Client: What surface of the target does the binder cover?

Consultant: The target is a YezG family immunity protein from Gimesia. The binder, a 63-residue minibinder, covers one side of a helix near the target's C-terminus, along with neighbouring strands and loops.

Client: The target sequence is: MIEGIEQFYQEVADSIQDAIPEEWVTARMEGVFYRDSILYLGEYTRKADGVARSFTTNEQGRSAFKGIRELFGNAEQSLWGRAIFELNAEGKFDMKLDYDDCDEDGYAIYDEERESKEIEERHRRLTR

The starting binder is: MEEALRKLKEGVESGKMSEKTAILDLFVLLYLADQMDDPEEQEEMADEIYETYKEVREAAKRQ

Computed backbone of the complex, before any changes:
């Protein structure tokens, strides 16, 4: 579709495989592009028990993820402020783009209620 | 990690750090805690992060 984007998709996928420390079934990498910062969040399901765990994204994955967004901007398309790259262990991927909750320049708008709920949910998960 | 949590709380209390920045940093710290292998250490860390989150929310309300 966009010229050059498949290379970045492959780089994100490779980075996820390299960053996860154990065998997994599904993985995702989310990017949230605020005006003053970028948040990258990695999560996977363990092959052994299906339990979700987080992973730290690596520089290749972050750079490639950002490169995808830059290609959208260069193609004169609307910019998305959030996206989720989903990958399974067989190498199939999908990237879900979120153009909602973004300002006029395509940056994610901070939603305090959303972030607070995510913190509370993560805390419950880690203290059960 | 305790030093990082103290800096977030102090930054918001002093007005040098926004509530948004602190909450996003706290969320990232929970992601790091999710990677810990020892369940006792994980629970302790998650609880400390959550207590700091509550303190940050309270400090931000006073401003």
């Amino acid at each position: 579709m966009i010229e050059g984007i498949e290379q970045f998709y492959q780089e994100v996928a490779d980075s996820i495989q390299d960053a996860i420390p154990e065998e997994w079934v599904t993985a995702r990498m989310e990017g949230v592009f605020y005006r003053d910062s970028i948040l990258y969040l990695g999560e996977y399901t363990r092959k052994a028990d299906g339990v979700a765990r987080s992973f730290t994204t690596n520089e290749q994955g972050r750079s490639a993820f950002k490169g995808i967004r830059e290609l959208f901007g260069n193609a004169e398309q609307s910019l998305w402020g959030r996206a989720i790259f989903e990958l399974n262990a067989e190498g199939k991927f999908d990237m879900k783009l979120d153009y909602d909750d973004c300002d006029e320049d395509g940056y994610a708008i901070y939603d305090e209620e959303r972030e607070s709920k995510e913190i509370e949910e993560r805390h419950r998960r880690l203290t059960r | 990690m305790e030093e990082a949590l103290r800096k977030l709380k102090e930054g918001v209390e002093s007005g040098k750090m926004s509530e948004k920045t602190a909450i996003l940093d706290l969320f990232v710290l929970l992601y790091l805690a999710d990677q810990m292998d020892d369940p006792e250490e994980q629970e302790e860390m998650a609880d400390e992060i959550y207590e700091t989150y509550k303190e940050v929310r309270e400090a931000a309300k006073r401003q």

How do they meet?

Consultant: The binder's second helix lies between the target's strands and helix, reaching Tyr34, Leu41, Ser54 and Arg122. Its third helix follows the target from Leu126 back to Glu112. All structures and changes in binding here are computed, and none is measured. Each trial makes one or more swaps in the parent, the best binder so far.

Client: I'm worried that glutamate in place of Asp34, with phenylalanine in place of Asp47, might wreck binding. Should I be?

Consultant: Yes, binding is predicted to worsen greatly. The binder's Asp34 hydrogen-bonds to the target's Ser54 and forms salt bridges with Arg122 and Arg125, while Asp47 hydrogen-bonds to the target's His123. The variant cannot be placed reliably. Glutamate may overreach, and phenylalanine cannot make that hydrogen bond, so either could be responsible.

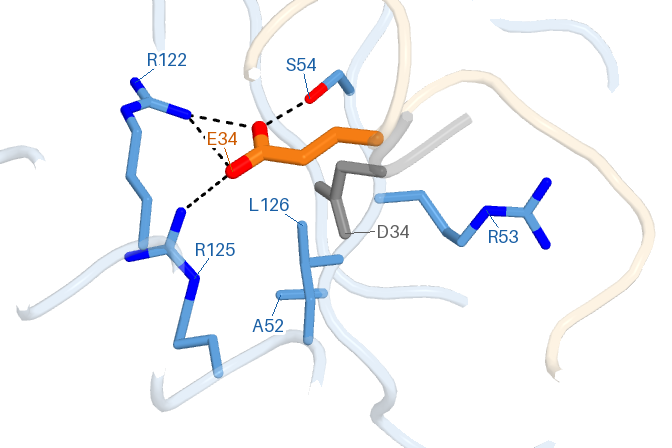
Glutamate in place of Asp34 near the target's Ser54, Arg122 and Arg125, with the old side chain gray, the new one orange and target residues blue. Here and below, any dashes link polar atoms that lie close in one sampled model; the text follows the consensus of the predictions, so the two can differ.

Client: True or false: phenylalanine in place of Tyr31, with tyrosine in place of Asp47, strengthens binding.

Consultant: False; predicted binding gets much weaker. The binder's Tyr31 rests against the target's Leu41 and Ser54 and hydrogen-bonds to Arg122. Phenylalanine lacks the hydroxyl for that bond, and position 47 again receives a bulky ring. With no trustworthy model of the complex, these explanations remain guesses.

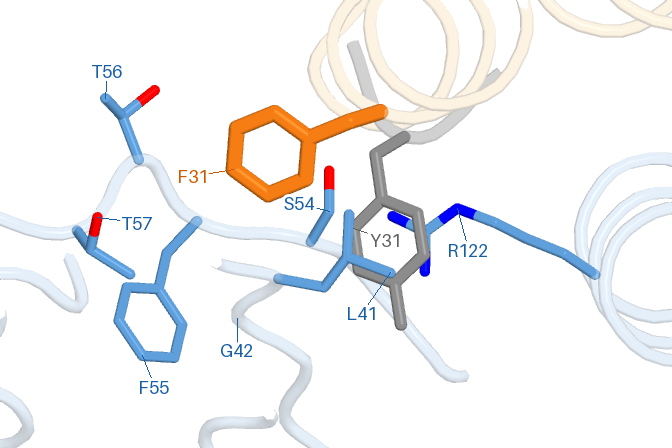
Phenylalanine in place of Tyr31, with the target's Leu41, Ser54 and Arg122.

Client: Could you help me understand how leucine in place of Ile23, with glutamine in place of Tyr31, affects recognition of the target?

Consultant: Recognition is predicted to improve. In the second helix, Leu23 settles against the target's Ile119, which isoleucine only grazes. Gln31 keeps the hydrogen bond to the target's Arg122 and adds one to Ser54. The binder's Tyr53 also shifts its hydrogen bond from the target's Ser116 to Glu120. Closer packing and a better polar match may both help, and this becomes the parent.

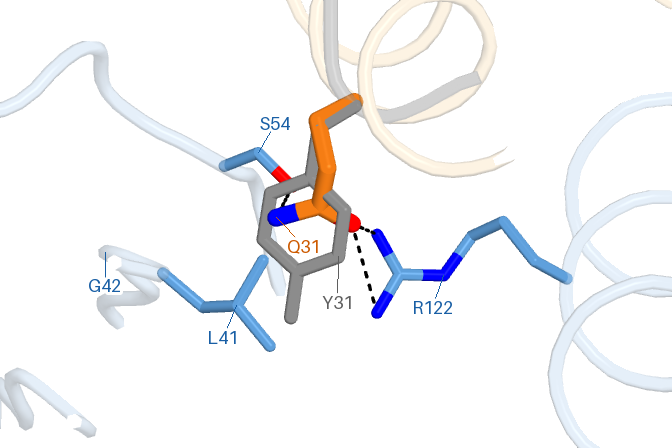
Glutamine in place of Tyr31, with the target's Leu41, Ser54 and Arg122.

Client: Give me a call on leucine in place of Lys20, with glutamine in place of Tyr50: keep, cut, or indifferent?

Consultant: Cut; predicted binding worsens sharply. The binder's Lys20 lies against the target's Tyr34 and Tyr110 and pairs with its Asp36, while Tyr50 covers the target's Glu120 and His123. The variant's position is uncertain, but losing a charge on one helix and a broad ring on the other could loosen both.

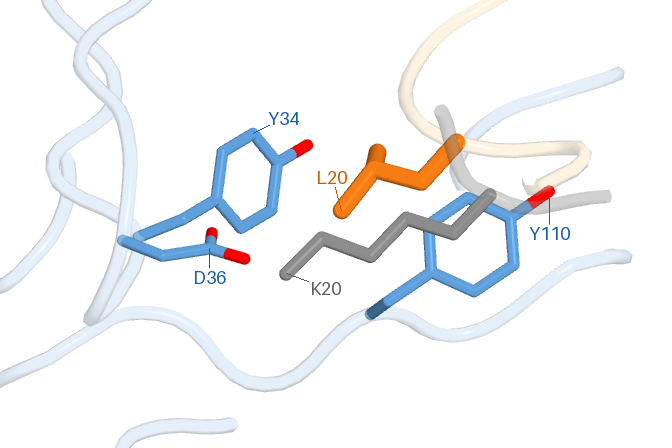
Leucine in place of Lys20, with the target's Tyr34, Asp36 and Tyr110.

Client: Suppose isoleucine in place of Leu30 and asparagine in place of Asp37 are introduced. What happens to binding?

Consultant: It is expected to weaken a great deal. The binder's Leu30 touches the target's Ile119 and Arg122, whereas isoleucine, branching nearer the backbone, keeps only Arg122. In the binder's loop, Asn37 reduces a salt bridge with the target's Arg53 to a hydrogen bond. The binder's Lys20 also leaves the target's Tyr34. Either swap could be costly.

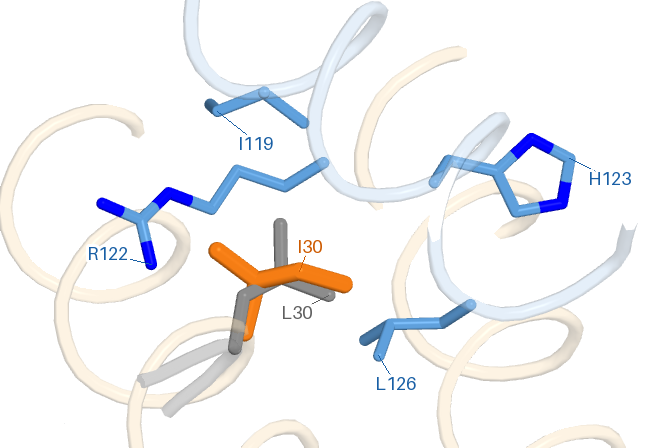
Isoleucine in place of Leu30, with the target's Ile119 and Arg122.

Client: Should I worry that threonine in place of Leu30, with tyrosine in place of Asp37, might spoil binding?

Consultant: Yes, a large loss is predicted, and no dependable bound arrangement emerges. Threonine is short and polar for a spot beside the target's Ile119, and tyrosine has no charge to offer the target's Arg53. The same positions change together again, so their effects remain entangled.

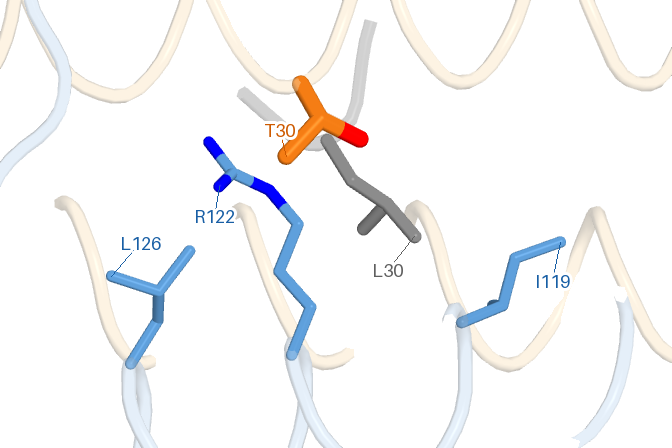
Threonine in place of Leu30, with the target's Ile119, Arg122 and Leu126.

Client: True or false: methionine in place of Gln42 strengthens binding.

Consultant: True, predicted binding improves. Both side chains, early in the binder's third helix, touch the target's Leu126, but nonpolar methionine probably suits that leucine better than an amide does. Nearby, the target's Arg53 changes salt-bridge partner from the binder's Asp37 to Asp34. This swap earns the credit alone and joins the parent.

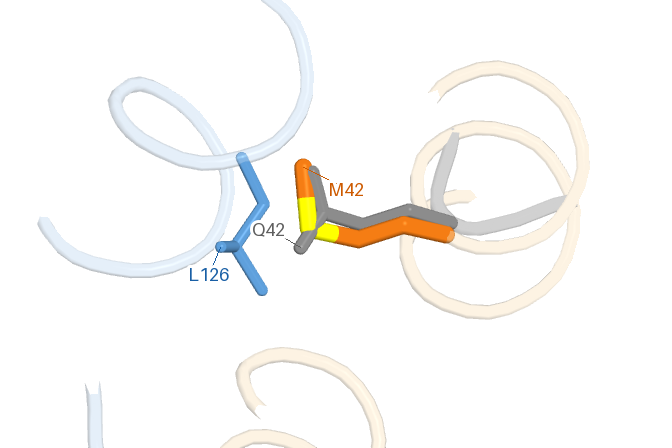
Methionine in place of Gln42, with the target's Leu126.

Client: I wonder what glutamate in place of Gln31 does to recognition.

Consultant: Recognition suffers in the prediction. Glu31 still touches the target's Leu41 but loses glutamine's hydrogen bonds to Ser54 and Arg122, and the binder's Asp34 loses its salt bridge to that arginine. An acid might look attractive near arginine, yet a neutral amide seems to fit better, perhaps because Asp34 already supplies negative charge here.

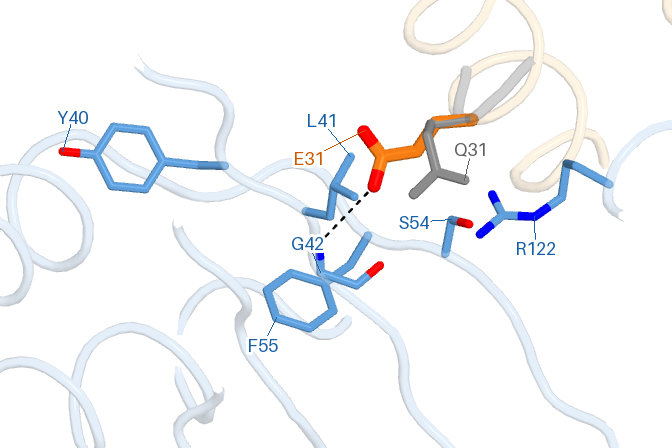
Glutamate in place of Gln31, with the target's Leu41, Ser54 and Arg122.

Client: Keep, cut, or indifferent: methionine in place of Leu24, with leucine in place of Tyr53?

Consultant: Cut; modelled binding worsens. The binder's Leu24 touches the target's Tyr34, Tyr110 and Glu115, while methionine retains only Tyr34. Leu53 stays against the target's Ser116 and Ile119 but loses Glu120. The binder's Gln31 also trades its bonds to the target's Ser54 and Arg122 for one to the Gly42 backbone, suggesting that the fit shifts beyond the swapped sites.

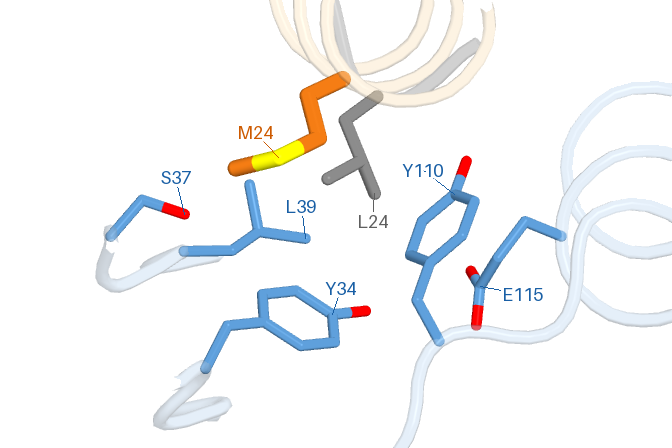
Methionine in place of Leu24, with the target's Tyr34, Tyr110 and Glu115.

Client: Suppose we have leucine in place of Val28 and asparagine in place of Gln31. What then?

Consultant: Binding is predicted to improve. The longer Leu28 reaches Leu39 on a target strand, which valine hardly meets. Asn31 gives up contact with the target's Leu41 and the hydrogen bond to Ser54, but still touches that serine and bonds to Arg122. The binder's Asp34 loses its salt bridge to Arg122. New nonpolar contact may outweigh these losses, though neither swap is isolated. Both enter the parent.

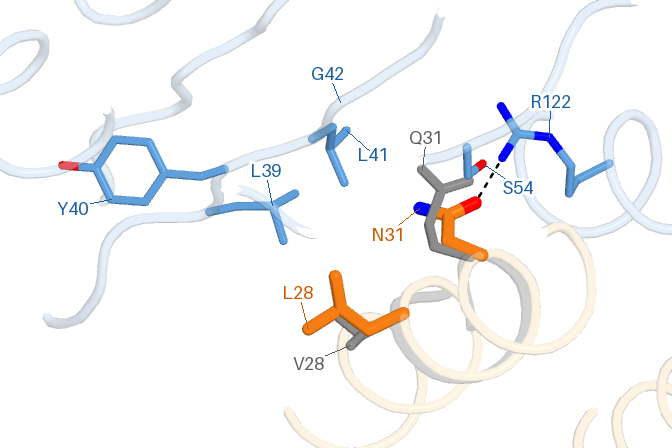
Asparagine in place of Gln31 and leucine in place of Val28, with the target's Leu39, Leu41, Ser54 and Arg122.

Client: I'm worried about lysine in place of Glu43, with phenylalanine in place of Tyr53. Should I be?

Consultant: No, predicted binding stays about the same. The binder's position 43 touches the target's Thr127 with either charge. Phe53 loses the target's Glu120 but stays against Ser116 and Ile119. Unless the effects cancel, neither the charge nor the hydroxyl matters much. The parent stays.

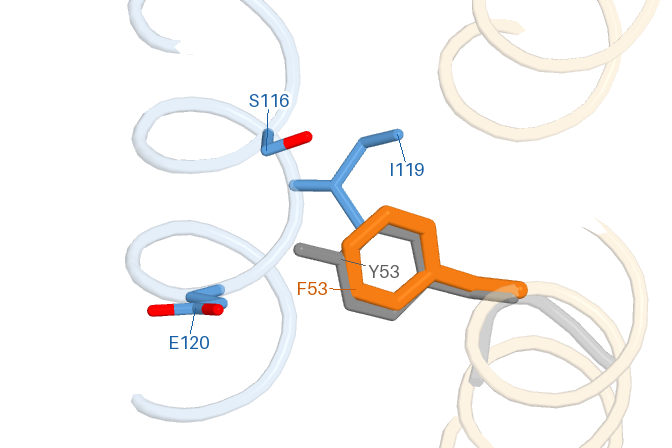
Phenylalanine in place of Tyr53, with the target's Ser116, Ile119 and Glu120.

Client: True or false: isoleucine in place of Phe27, with phenylalanine in place of Tyr53, strengthens binding.

Consultant: False; predicted binding is essentially unchanged, so neither is adopted. Ile27 keeps the ring's contacts with the target's Leu41, Glu118 and Ile119, exchanging Arg122 for Glu115. Phe53 again loses the target's Glu120, and the binder's Asn31 moves from the target's Ser54 and Arg122 to Leu41. Position 27 seems to need nonpolar bulk more than a ring.

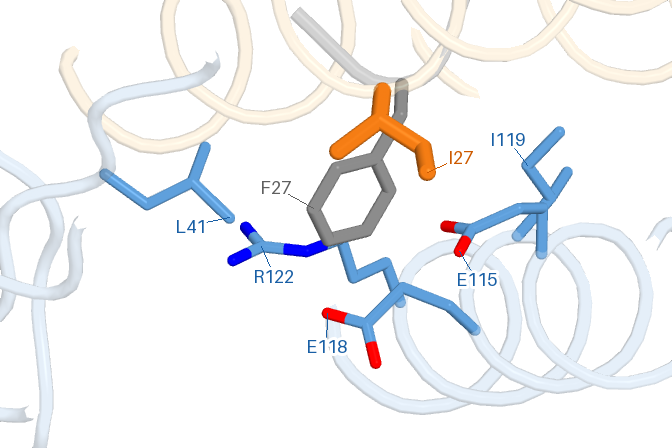
Isoleucine in place of Phe27, with the target's Leu41, Glu115, Glu118, Ile119 and Arg122.

Client: Help me understand the effect on recognition of methionine in place of Leu30, with asparagine in place of Asp47.

Consultant: Predicted recognition suffers. Met30 keeps the target's Arg122 but leaves Ile119 for His123. Asn47 preserves aspartate's hydrogen bond to that histidine. The lost nonpolar contact is the more visible suspect, although this pair cannot establish that.

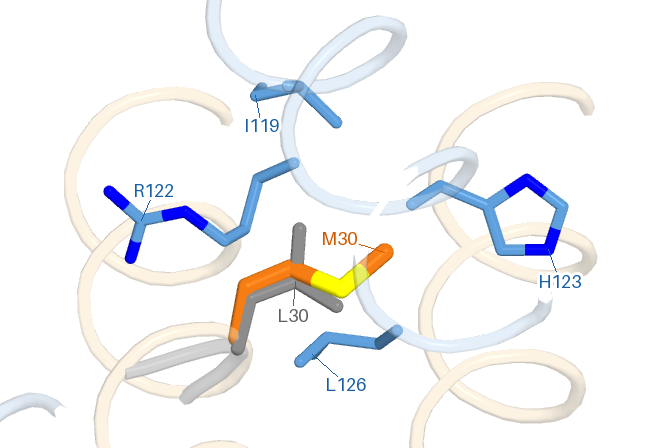
Methionine in place of Leu30, with the target's Ile119, Arg122 and His123.

Client: What is your call on phenylalanine in place of Leu30, with glycine in place of Ala46?

Consultant: Cut; the predicted loss is large. Phe30 keeps the target's Ile119 and Arg122 and adds His123 and Leu126, while Gly46 lacks alanine's methyl against Leu126. The binder's Leu24 loses the target's Tyr110 and Glu115, and Phe27 loses Leu41. The ring may push its helix out of position, and glycine may destabilise the third helix.

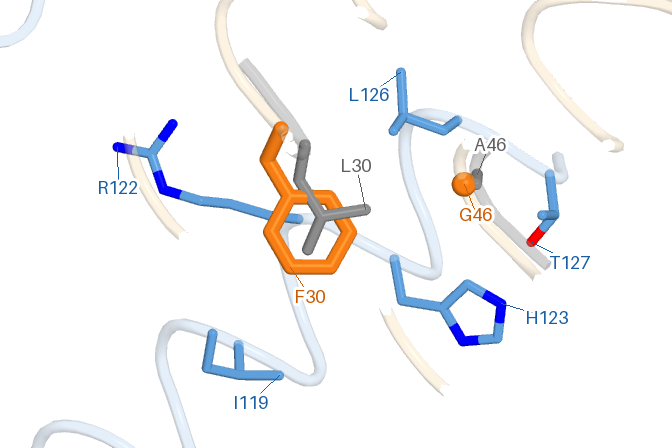
Phenylalanine in place of Leu30 and glycine in place of Ala46, with the target's Ile119, Arg122, His123 and Leu126.

Client: What would happen with leucine in place of Gln35 and glutamate in place of Asp47?

Consultant: Binding would probably weaken greatly. At the end of the second helix, Leu35 still touches the target's Ser54 and Phe55 but loses glutamine's hydrogen bond to Thr56 and the backbone bond to Arg53. Glu47 keeps its bond to the target's His123 and also reaches Thr127. The binder's Lys20, Leu24 and Asn31 each lose contact too. Weaker polar anchoring may be responsible, but the longer acid cannot be cleared.

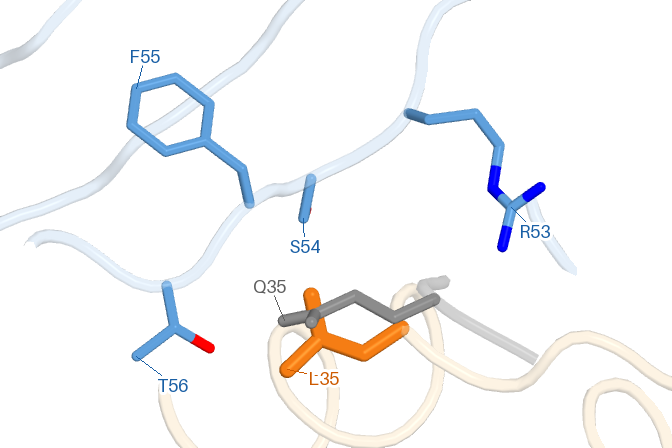
Leucine in place of Gln35, with the target's Arg53, Ser54, Phe55 and Thr56.

Client: Might methionine in place of Ala33, with phenylalanine in place of Gln35, wreck binding?

Consultant: Yes, predicted binding falls steeply, and the binder's placement becomes unclear. Its Ala33 only brushes the target's Leu126, but there may be no room for methionine. Phenylalanine, like leucine, cannot supply the side-chain hydrogen bond to the target's Thr56.

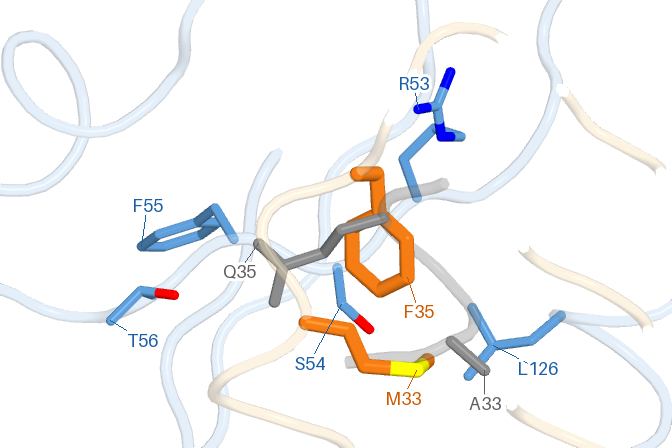
Phenylalanine in place of Gln35 and methionine in place of Ala33, with the target's Ser54, Phe55, Thr56 and Leu126.

Client: True or false: methionine in place of Leu30, on its own, strengthens binding.

Consultant: False; predicted binding gets weaker. Methionine again exchanges the target's Ile119 for His123 while keeping Arg122. It is therefore harmful without the accompanying Asn47. Since isoleucine also misses Ile119, leucine's particular shape seems to matter here.

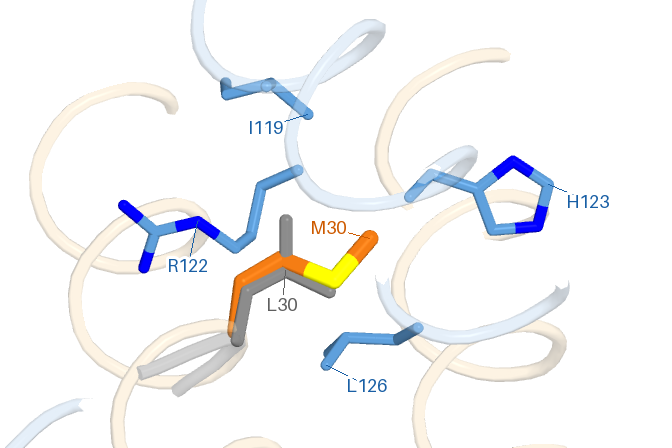
Methionine in place of Leu30, with the target's Ile119, Arg122, His123 and Leu126.

Client: I wonder how phenylalanine in place of Tyr50 affects recognition.

Consultant: It looks essentially the same in the prediction. The ring still covers the target's Glu120 and His123, and now touches Ile119. Tyrosine's hydroxyl makes no hydrogen bond to the target, which may explain why it is dispensable. The parent keeps Tyr50.

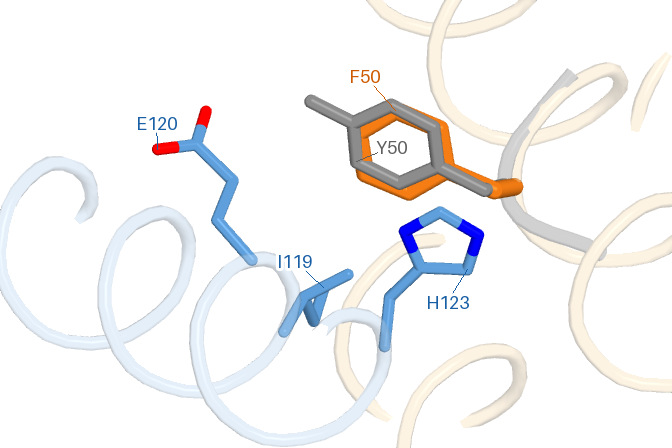
Phenylalanine in place of Tyr50, with the target's Ile119, Glu120 and His123.

Client: Give me a call on tryptophan in place of Met42, with threonine in place of Arg57.

Consultant: Cut; computed binding worsens. Trp42 keeps the target's Leu126, hydrogen-bonds to its backbone and reaches Arg53, while the binder's Asp34 regains its salt bridge to Arg122. However, Thr57 makes no lasting contact, whereas arginine pairs with the target's Glu112 and hydrogen-bonds to Ser116. That loss may outweigh the gains, leaving tryptophan's own effect unknown.

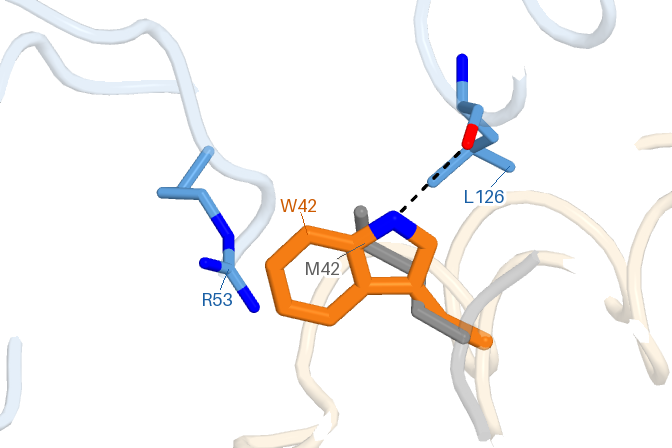
Tryptophan in place of Met42, with the target's Arg53 and Leu126.

Client: Which design comes out best overall?

Consultant: The parent carrying Leu23, Leu28, Asn31 and Met42. It is predicted to bind far better than the starting binder, with a confidently modelled interface.

Its sequence is: MEEALRKLKEGVESGKMSEKTALLDLFLLLNLADQMDDPEEMEEMADEIYETYKEVREAAKRQ

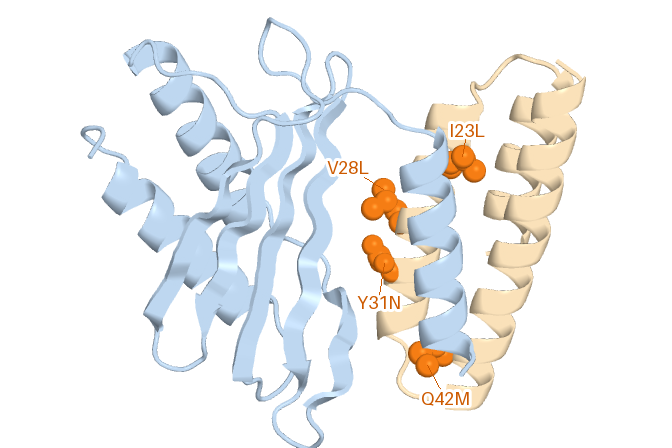
The whole final complex, with the target pale blue, the binder pale orange and side chains that differ from the start as orange spheres.

Client: So what does this target want from a binder?

Consultant: The predictions favor well-fitted nonpolar side chains: the binder's Leu23 and Leu30 against the target's Ile119, Leu24 against Tyr34 and Tyr110, Leu28 against Leu39, and Met42 and Ala46 against Leu126. Position 27 appears to accept phenylalanine or isoleucine, and positions 50 and 53 accept rings with or without a hydroxyl.

They also favor a neutral amide at binder position 31, near the target's Ser54 and Arg122. The binder's Asp34 and Gln35 appear to anchor it at the target's Arg53 through Thr56, with Lys20 pairing with the target's Asp36, Asp47 bonding to His123 and Arg57 pairing with Glu112. Avoid glutamate at 31 and methionine at 30, each unfavorable alone. Be wary of other replacements for Leu30, rings at 47 and stripping the polar anchors, though that evidence comes from paired swaps.